Student: How does a nanobody hold a helical surface that crowds acidic side chains around greasy and aromatic ones? Charge suits one part and oily contact the other. The target here is an RNA polymerase sigma-70 factor of the ECF subfamily, from Pedobacter.
Target sequence: MRSPTLLNERELLLLLKQGDDDAFEEIYHLYSHRLYSNLLKLVKSDDLAMDLLQDLYIKLWNNRSSIDVDKSIRSYLFSIAKNLAIDFFRRAARESNLQNHLITVGTELYNHVDDVLFHKETAVVLNKAIMALPPQQQKIFNLCKIEGRSYQEVALILGISPATVGNQLVKALRSVRAVMMNSQDALIIIVSLILTRGIK
Starting nanobody: QVQLVESGGGLVQAGGSLRLSCAASGSFGRPWGMGWYRQAPGKQRELVATIDRRRSTYYADSVKGRFTISRDNAKNTVYLQMNSLKPEDTAVYYCRHLILYDGDLVIYWGQGTQVTVSS

Predicted starting complex, target first:
Amino acid sequence: MRSPTLLNERELLLLLKQGDDDAFEEIYHLYSHRLYSNLLKLVKSDDLAMDLLQDLYIKLWNNRSSIDVDKSIRSYLFSIAKNLAIDFFRRAARESNLQNHLITVGTELYNHVDDVLFHKETAVVLNKAIMALPPQQQKIFNLCKIEGRSYQEVALILGISPATVGNQLVKALRSVRAVMMNSQDALIIIVSLILTRGIK
Amino acid sequence: QVQLVESGGGLVQAGGSLRLSCAASGSFGRPWGMGWYRQAPGKQRELVATIDRRRSTYYADSVKGRFTISRDNAKNTVYLQMNSLKPEDTAVYYCRHLILYDGDLVIYWGQGTQVTVSS
């Protein structure tokens, strides 16, 4: 017995594959707000988030004949969103007027360190970036971000002020961010983590 | 061939109002999504508002509460009611439609209409 949710999604995908406008509009209404919100978290620009969302739906519609109706619609939309976001950040890495948007991805790296370390490929890149830090910054990064200790706790452990912990952590994060943003594999995984958390 | 024709721009004092409209002409397209973008001199284009066929809307934070987007599906026309205008709203305003044309969804842009808000 198929679940009611799977049956409804499969029927929508079948209709979309056949060029049904109302099925396309229903899929848009079900997912557009969440996809927009997730893209906005990623690019921090209403203009860019709407451009990416509209490019997503253009790709969905124009490639509808190739849809696998037995896969979840959420997974399919996520795949398109991921590829569009990766292409955007590759362009941003080459274009100086877009480089401010790379800072946003680095901030999400800081907030999701545990998830990054769970993935083997990104853990290698992250560990290389940490190992390149000055020894004091390595200790501070590990205690604050890996072990989750407060600045006060880290200050006591290392025999330095909480202000010094904060200043050194900012420098360490800036250095780690630069290494992670220059790795295409790390970028793909970070974008995937951000988009996956928002799609739920 | 689809053409987008904007109207309603002009010069207005701060605090004033304007209503922009943009009609899609041509025998082939069904507008799926409609929207307004703007570009001030020396700045990048930015989103103002969008509206879909079910009249679900998105607004940029800078215009929320002041601007209202609407559409007339029978006339394939999108409107932007701009109230409480500020000098920073000065820009060329472009309509953008996502149109179903010959089986594909295609983006069309208008030529733009100038909005100037004097202090």
């Amino acid at each position: 017995m198929r679940s009611p949710t799977l049956l409804n999604e499969r029927e929508l995908l079948l209709l979309l594959k056949q060029g049904d406008d109302d099925a396309f509009e229903e899929i848009y209404h079900l997912y557009s707000h969440r996809l927009y919100s997730n893209l906005l978290k990623l690019v921090k620009s209403d203009d860019l988030a709407m451009d990416l969302l509209q490019d997503l739906y253009i790709k969905l519609w124009n490639n509808r004949s190739s849809i696998d109706v037995d896969k979840s619609i959420r997974s399919y939309l996520f795949s398109i969103a991921k590829n569009l976001a990766i292409d955007f950040f590759r362009r941003a890495a080459r274009e100086s007027n877009l480089q401010n948007h790379l800072i946003t991805v680095g901030t999400e790296l800081y907030n999701h360190v545990d998830d990054v370390l769970f993935h083997k490929e990104t853990a290698v890149v992250l560990n290389k970036a940490i190992m390149a830090l000055p020894p004091q910054q390595q200790k501070i990064f590990n205690l604050c971000k890996i072990e989750g200790r407060s600045y006060q706790e880290v200050a006591l452990i290392l025999g330095i002020s909480p202000a010094t912990v904060g200043n050194q952590l900012v420098k360490a994060l800036r250095s780690v961010r630069a290494v992670m943003m220059n790795s295409q594999d790390a970028l793909i995984i970070i974008v995937s983590l951000i988009l996956t958390r928002g799609i739920k | 061939q689809v053409q987008l024709v904007e109207s309603g721009g002009g010069l207005v004092q701060a605090g004033g109002s304007l209503r922009l409209s943009c009609a899609a002409s041509g025998s082939f397209g069904r507008p799926w999504g409609m929207g307004w973008y703007r570009q001030a001199p020396g700045k990048q284009r930015e989103l103002v508002a969008t509206i879909d066929r079910r009249r679900s809307t998105y607004y940029a934070d800078s215009v929320k509460g002041r601007f209202t987007i609407s559409r007339d599906n029978a006339k394939n026309t999108v409107y932007l009611q701009m109230n409480s205008l500020k000098p920073e709203d000065t820009a060329v305003y472009y309509c953008r439609h996502l149109i179903l044309y010959d089986g594909d969804l295609v983006i069309y842009w208008g030529q733009g209409t100038q909005v100037t808000v004097s202090s």

Tutor: That mixture is the whole problem: the binder needs positive charge for the acids and nonpolar surface for the rest, each in its place. Structures and outcomes here are all computed, not measured: each change in binding reflects how a structure prediction model rates the variant's interface. Residues are numbered sequentially along each chain, so antibody numbering schemes don't apply. In the starting parent, binder arginines R30, R53, R54, R45 and R96 face target acids, while W32, L98 and L105 lie against target F24, Y28, I58 and W61.

Student: Take two of those arginines, R30 in CDR1 and R96 in CDR3. What does a design with R30Y and R96L do?

Tutor: It is expected to be a much weaker binder, so the parent stays. In the parent, R30 forms a salt bridge with the target's D21, and R96 forms one with D51 plus a hydrogen bond to Q54. The model can't place the variant with confidence, so there are no new contacts to read. A likely reason is that neither tyrosine nor leucine carries the charge that answers those acids.

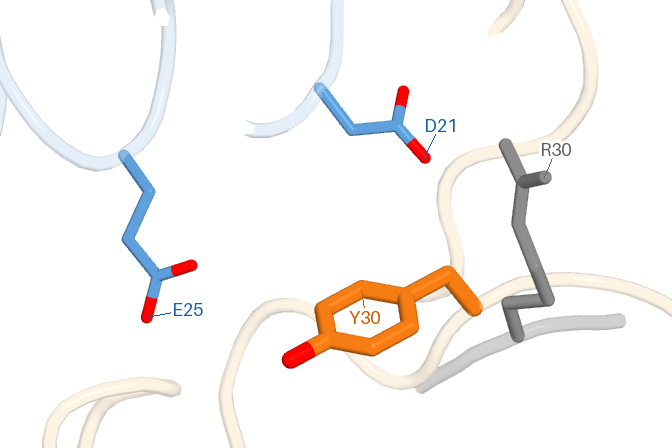
R30Y laid onto the earlier design's pose, with the old side chain in gray, the new one in orange and target residues D21 and E25 in blue. Throughout, dashed lines are the polar contacts of just the one model drawn; a bond that most other predictions lack is treated as absent in the text.

Student: And in the greasy part of CDR3, L98H with L105R?

Tutor: A large predicted loss; the parent is unchanged. Binder L98 packs against the target's I58, and L105 sits among F24, I58 and W61 while its backbone hydrogen-bonds to N62. Again the model commits to no placement. Presumably a polar and a charged side chain are poor company for that nonpolar cluster, though the pair can't be separated.

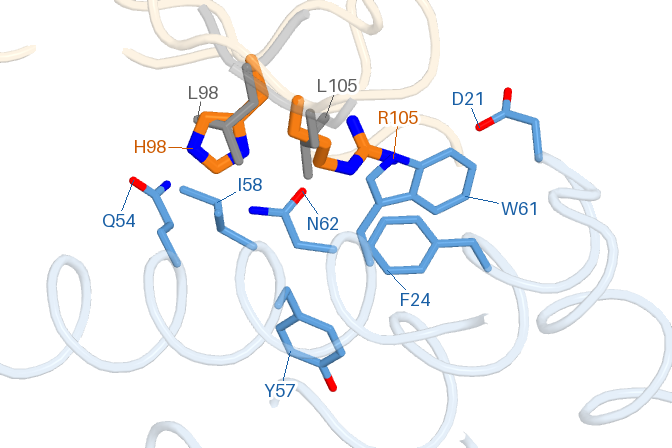
L98H and L105R near target residues D21, F24, Q54, Y57, I58, W61 and N62.

Student: CDR2 has neighboring arginines. What about R53Y and R54L?

Tutor: This design is much less likely to bind, by the model, and is set aside. R53 pairs with the target's E25; R54 pairs with E25 and E26 and also lies against H29. The variant's pose is too uncertain to show what replaces them. The inference is again lost positive charge, here opposite two glutamates.

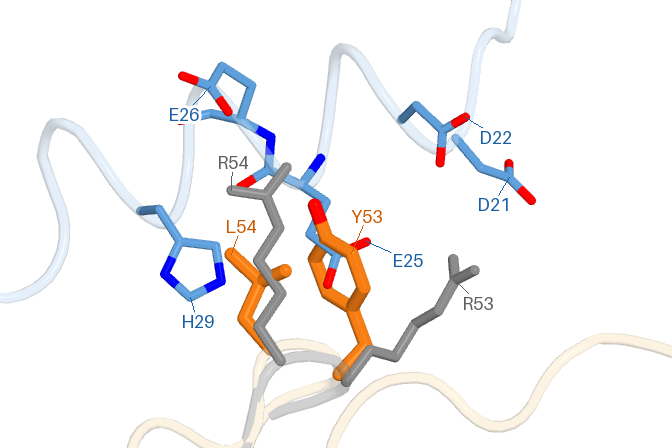
R53Y and R54L laid onto the earlier design's pose, with target residues D21, D22, E25, E26 and H29.

Student: Suppose R53 becomes polar instead, as R53Q, alongside D52S next door?

Tutor: That is also expected to hurt badly, and the parent holds. D52 rests against the target's Y28, and R53 has its salt bridge with E25. No reliable arrangement emerges for the variant. Glutamine is polar but uncharged, so it probably can't stand in for arginine beside a glutamate; what D52S adds to the loss is unknown.

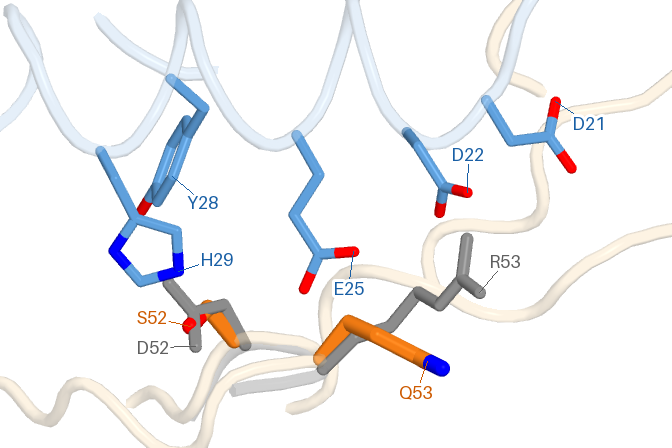
D52S and R53Q laid onto the earlier design's pose, with target residues D21, D22, E25, Y28 and H29.

Student: Now three together: W32F and G33A in CDR1, and L100R in CDR3.

Tutor: This one is computed to be favorable, a clear gain, and it becomes the parent. F32 still packs on the target's F24, now with D21 and E25 instead of Y28. A33 makes only slight contact with Y28 and Q54. L100 had packed on D21 and W61; R100 keeps W61 and forms a salt bridge with D21. Elsewhere, R30 also reaches D22 and E25, while R54 lets go of E25. The added charge facing D21 may well help, but no variant isolates it from the other two substitutions.

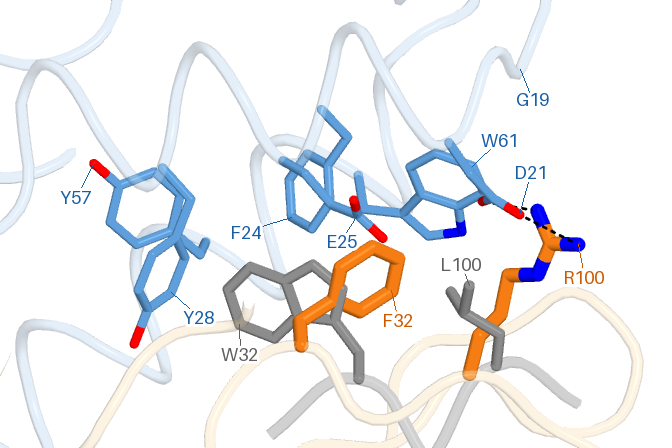
W32F and L100R near target residues G19, D21, F24, E25, Y28, Y57 and W61.

Student: From that parent, what follows from F32T, R96Y and G103W?

Tutor: A much weaker predicted binder, not carried forward. F32 has its packing on D21, F24 and E25 to lose, R96 its salt bridge with D51 and hydrogen bond to Q54. G103, in CDR3, touches the target through its backbone, which hydrogen-bonds to W61. The variant has no trustworthy pose. Losing the charge at 96 is one plausible cause, but three substitutions share the blame.

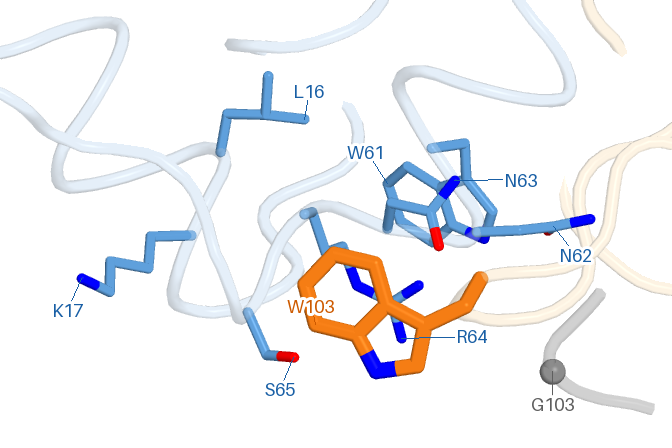
G103W laid onto the earlier design's pose, with target residues L16, K17, W61, N62, N63, R64 and S65.

Student: How about R54S with R96M?

Tutor: By the model it is far less likely to bind, and the parent remains. This time the contacts are readable. S54 only grazes the target's H29, where R54 also paired with E26. M96 has slight contact with Q54 and no partnership with D51. Binder Y37 gains a hydrogen bond to Q54, and D61 a backbone one to D46, yet these don't appear to compensate for two missing charges.

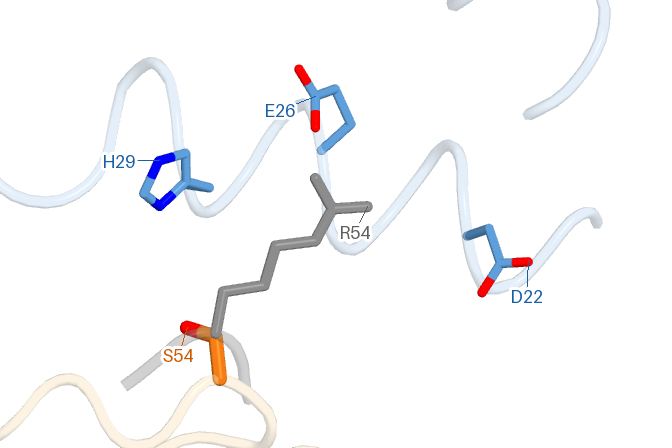
R54S near target residues D22, E26 and H29.

Student: R30K keeps the positive charge. What if it comes with G103Y?

Tutor: The prediction is still a large loss, so the parent stands. K30 keeps its packing and salt bridge with the target's D21, but the links to D22 and E25 are gone. Y103 lies lightly against W61, N62 and R64, without the backbone hydrogen bond to W61, and Y58 loses its bond to S32. Perhaps the charge alone is not enough and arginine's larger head group matters, but G103Y may be at fault instead.

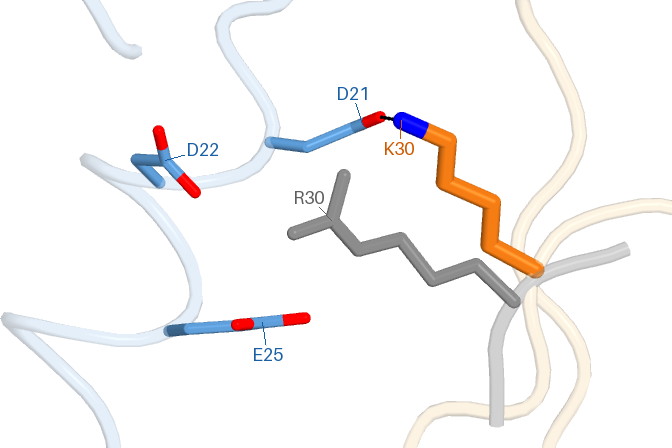
R30K near target residues D21, D22 and E25.

Student: Then D52T together with R96T?

Tutor: This is expected to hurt, and severely; the parent is kept. The whole binder shifts on the target. T52 now packs on E25 and H29 rather than Y28, T96 makes only a glancing contact with Y28, and R30 loses its contacts with D21, D22 and E25. Threonine's lack of charge at 96 fits the result, though the shift makes blame hard to assign.

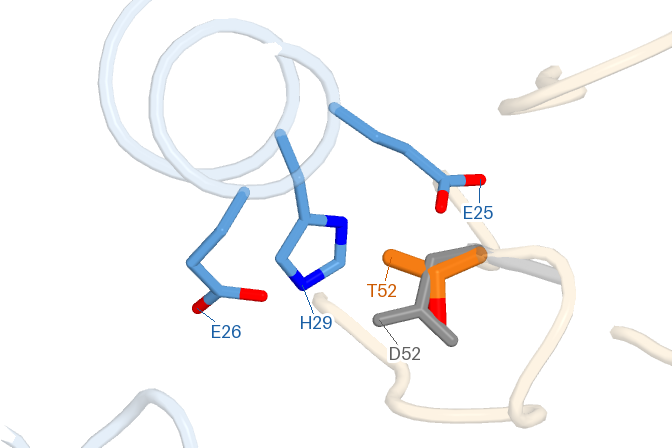
D52T in the new pose with the old binder laid onto it, and target residues E25, E26 and H29.

Student: What about something larger in both places, D52Y and G103I?

Tutor: Computed to be strongly unfavorable, so there is no change of parent. What is at stake is D52's packing on the target's Y28 and G103's backbone hydrogen bond to W61. The model offers no dependable pose. Added bulk at both positions may be hard to fit, but the contacts can't confirm that.

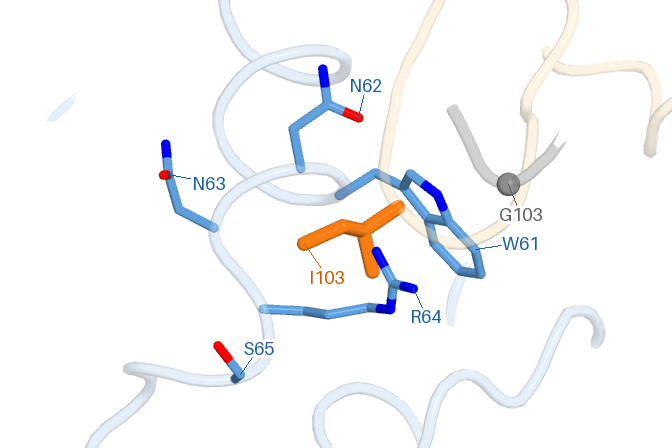
G103I laid onto the earlier design's pose, with target residues W61, N62, N63, R64 and S65.

Student: Next, Y58F at the end of CDR2 and I107L in CDR3. Does losing a hydroxyl matter?

Tutor: The pair is a predicted gain, a clear one, and becomes the new parent. Y58 had hydrogen bonds to the target's S32 and to the backbone of H33. F58 gives those up but keeps its packing on S32, H33, Y36 and M50. L107 packs on I58 just as I107 did. The listed contacts don't explain the improvement: they show bonds lost and nothing new.

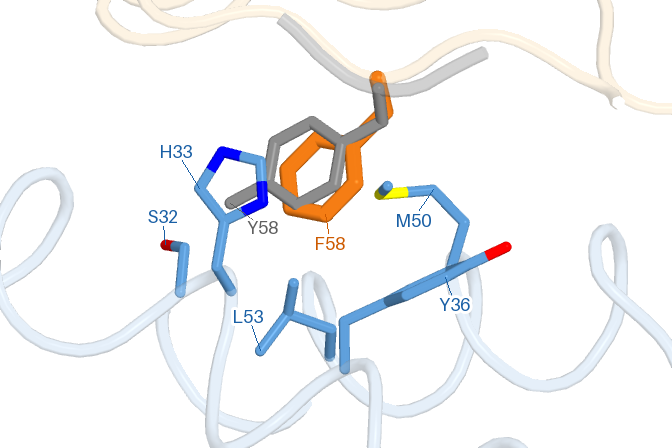
Y58F near target residues S32, H33, Y36, M50 and L53.

Student: F32 lies near acids. Would F32R, with G103P, exploit them?

Tutor: The model expects a far weaker binder, and the parent survives. F32 packs on the target's D21 and E25, but also on F24. The variant can't be placed confidently, so any new salt bridge is guesswork. Arginine lacks the aromatic ring that suits F24, which may be the reason; G103P is an equally open suspect.

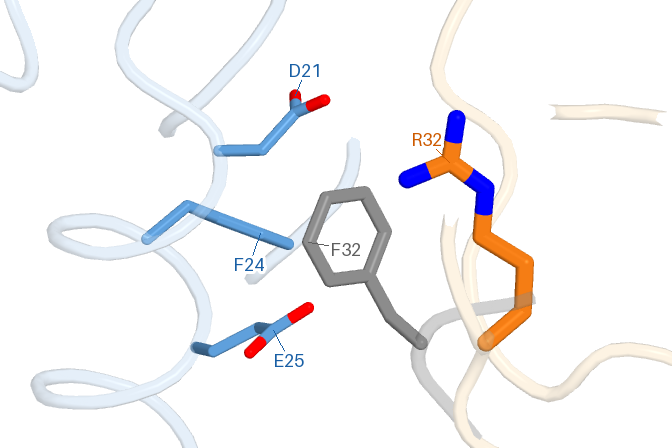
F32R laid onto the earlier design's pose, with target residues D21, F24 and E25.

Student: And D52R and R53N, with F58Y restoring the tyrosine?

Tutor: A steep predicted loss; the parent keeps F58. There, D52 packs on the target's Y28 and hydrogen-bonds to H29, R53 pairs with E25, and F58 packs on S32, H33, Y36 and M50. No convincing pose comes back. Asparagine at 53 removes a charge that E25 would attract, a reasonable partial explanation, but this design can't tell us whether F58Y is harmful by itself.

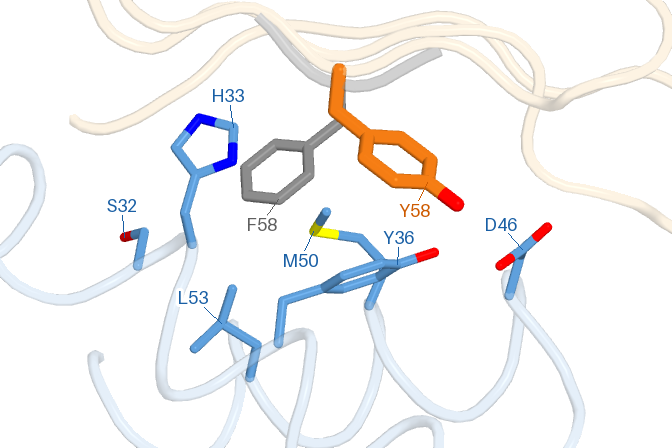
F58Y laid onto the earlier design's pose, with target residues S32, H33, Y36, D46, M50 and L53.

Student: Try the edges: F28G in CDR1 and D104E in CDR3.

Tutor: Predicted binding is about the same, so the parent is retained. F28 has no steady contact with the target, and neither does G28. D104 merely brushes W61, whereas E104 hydrogen-bonds to N62. Residues this marginal probably contribute little, and one extra polar contact doesn't register as a gain.

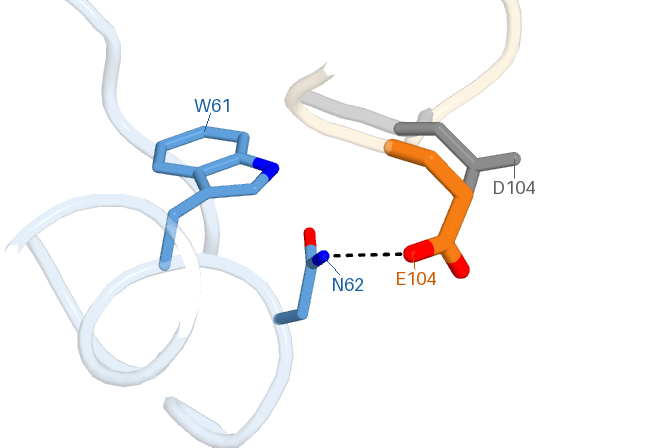
D104E near target residues W61 and N62.

Student: What of P31I in CDR1 with L105V in CDR3?

Tutor: The model makes this a stronger binder, by a clear margin, and it becomes the parent. V105 still packs on the target's F24 and W61 but no longer on I58. Neither P31 nor I31 has a steady contact. Around them, R54 regains its salt bridge with E25 and L98 adds packing on Y28, while R30 drops its salt bridge with D21 and D61 sits near the like-charged D46. With contacts both won and lost, the cause stays unclear.

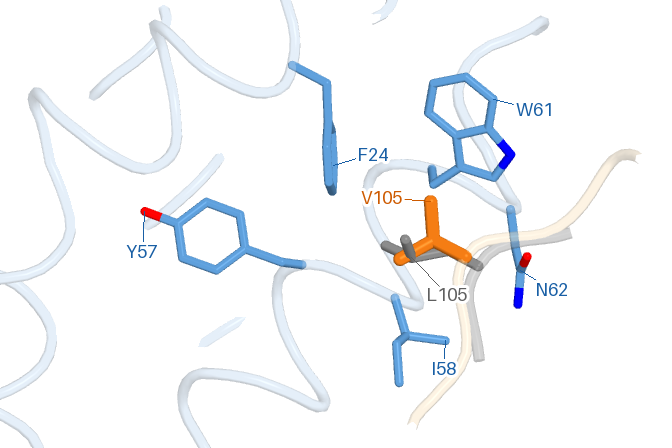
L105V near target residues F24, Y57, I58, W61 and N62.

Student: And R96H with V105F?

Tutor: It is predicted to bind far less well, leaving the parent in place. H96 keeps the hydrogen bond to the target's Q54 but not the salt bridge with D51. F105 still packs on F24 and W61. Meanwhile R45 loses its salt bridges with D47 and D51, and L98 its packing on Y28. Weaker pairing with the acids is the likeliest reading, though V105F could have contributed.

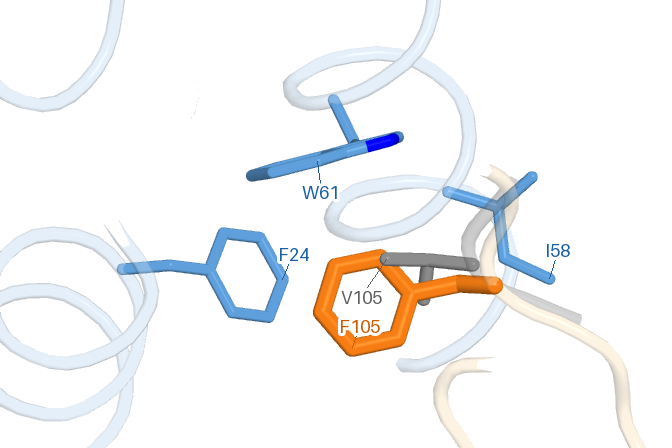
V105F near target residues F24, I58 and W61.

Student: So which design ends up best?

Tutor: The parent carrying W32F, G33A, L100R, Y58F, I107L, P31I and L105V, which is predicted to be a far stronger binder than the starting nanobody.
Final design: QVQLVESGGGLVQAGGSLRLSCAASGSFGRIFAMGWYRQAPGKQRELVATIDRRRSTFYADSVKGRFTISRDNAKNTVYLQMNSLKPEDTAVYYCRHLIRYDGDVVLYWGQGTQVTVSS

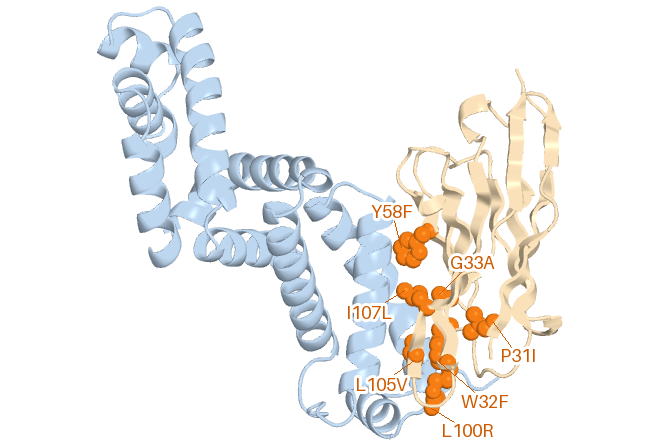
The whole final complex, with the target in pale blue, the binder in pale orange and the side chains that differ from the start as orange spheres.

Student: What does this target want from a binder, then?

Tutor: The predictions favor arginines facing the acids: R30 toward the target's D21, D22 and E25, R53 and R54 toward E25 and E26, R96 toward D51 and Q54, and R100 toward D21. Every design that replaces R30, R53, R54 or R96 fares much worse, even with lysine at 30 or histidine at 96, although each has other substitutions alongside. R45, never varied, pairs with D47 and D51.

Between the charges, the surface favors nonpolar side chains: an aromatic at 32 against F24, leucine at 98 against Y28 and I58, leucine or valine at 105 against F24 and W61, and phenylalanine at 58 over Y36 and M50. Polar or charged replacements at 32, 98 and 105 appear only in losing designs.

It also seems wise to keep D52, beside Y28 and H29, and G103, whose backbone bonds to W61; every design changing either one loses heavily, always in company. What to avoid, then, is neutralizing the arginines, putting charge into the greasy patch, or adding bulk at 103. Positions 28 and 104 look tolerant, and D61, close to the like-charged D46, remains an untested weak spot.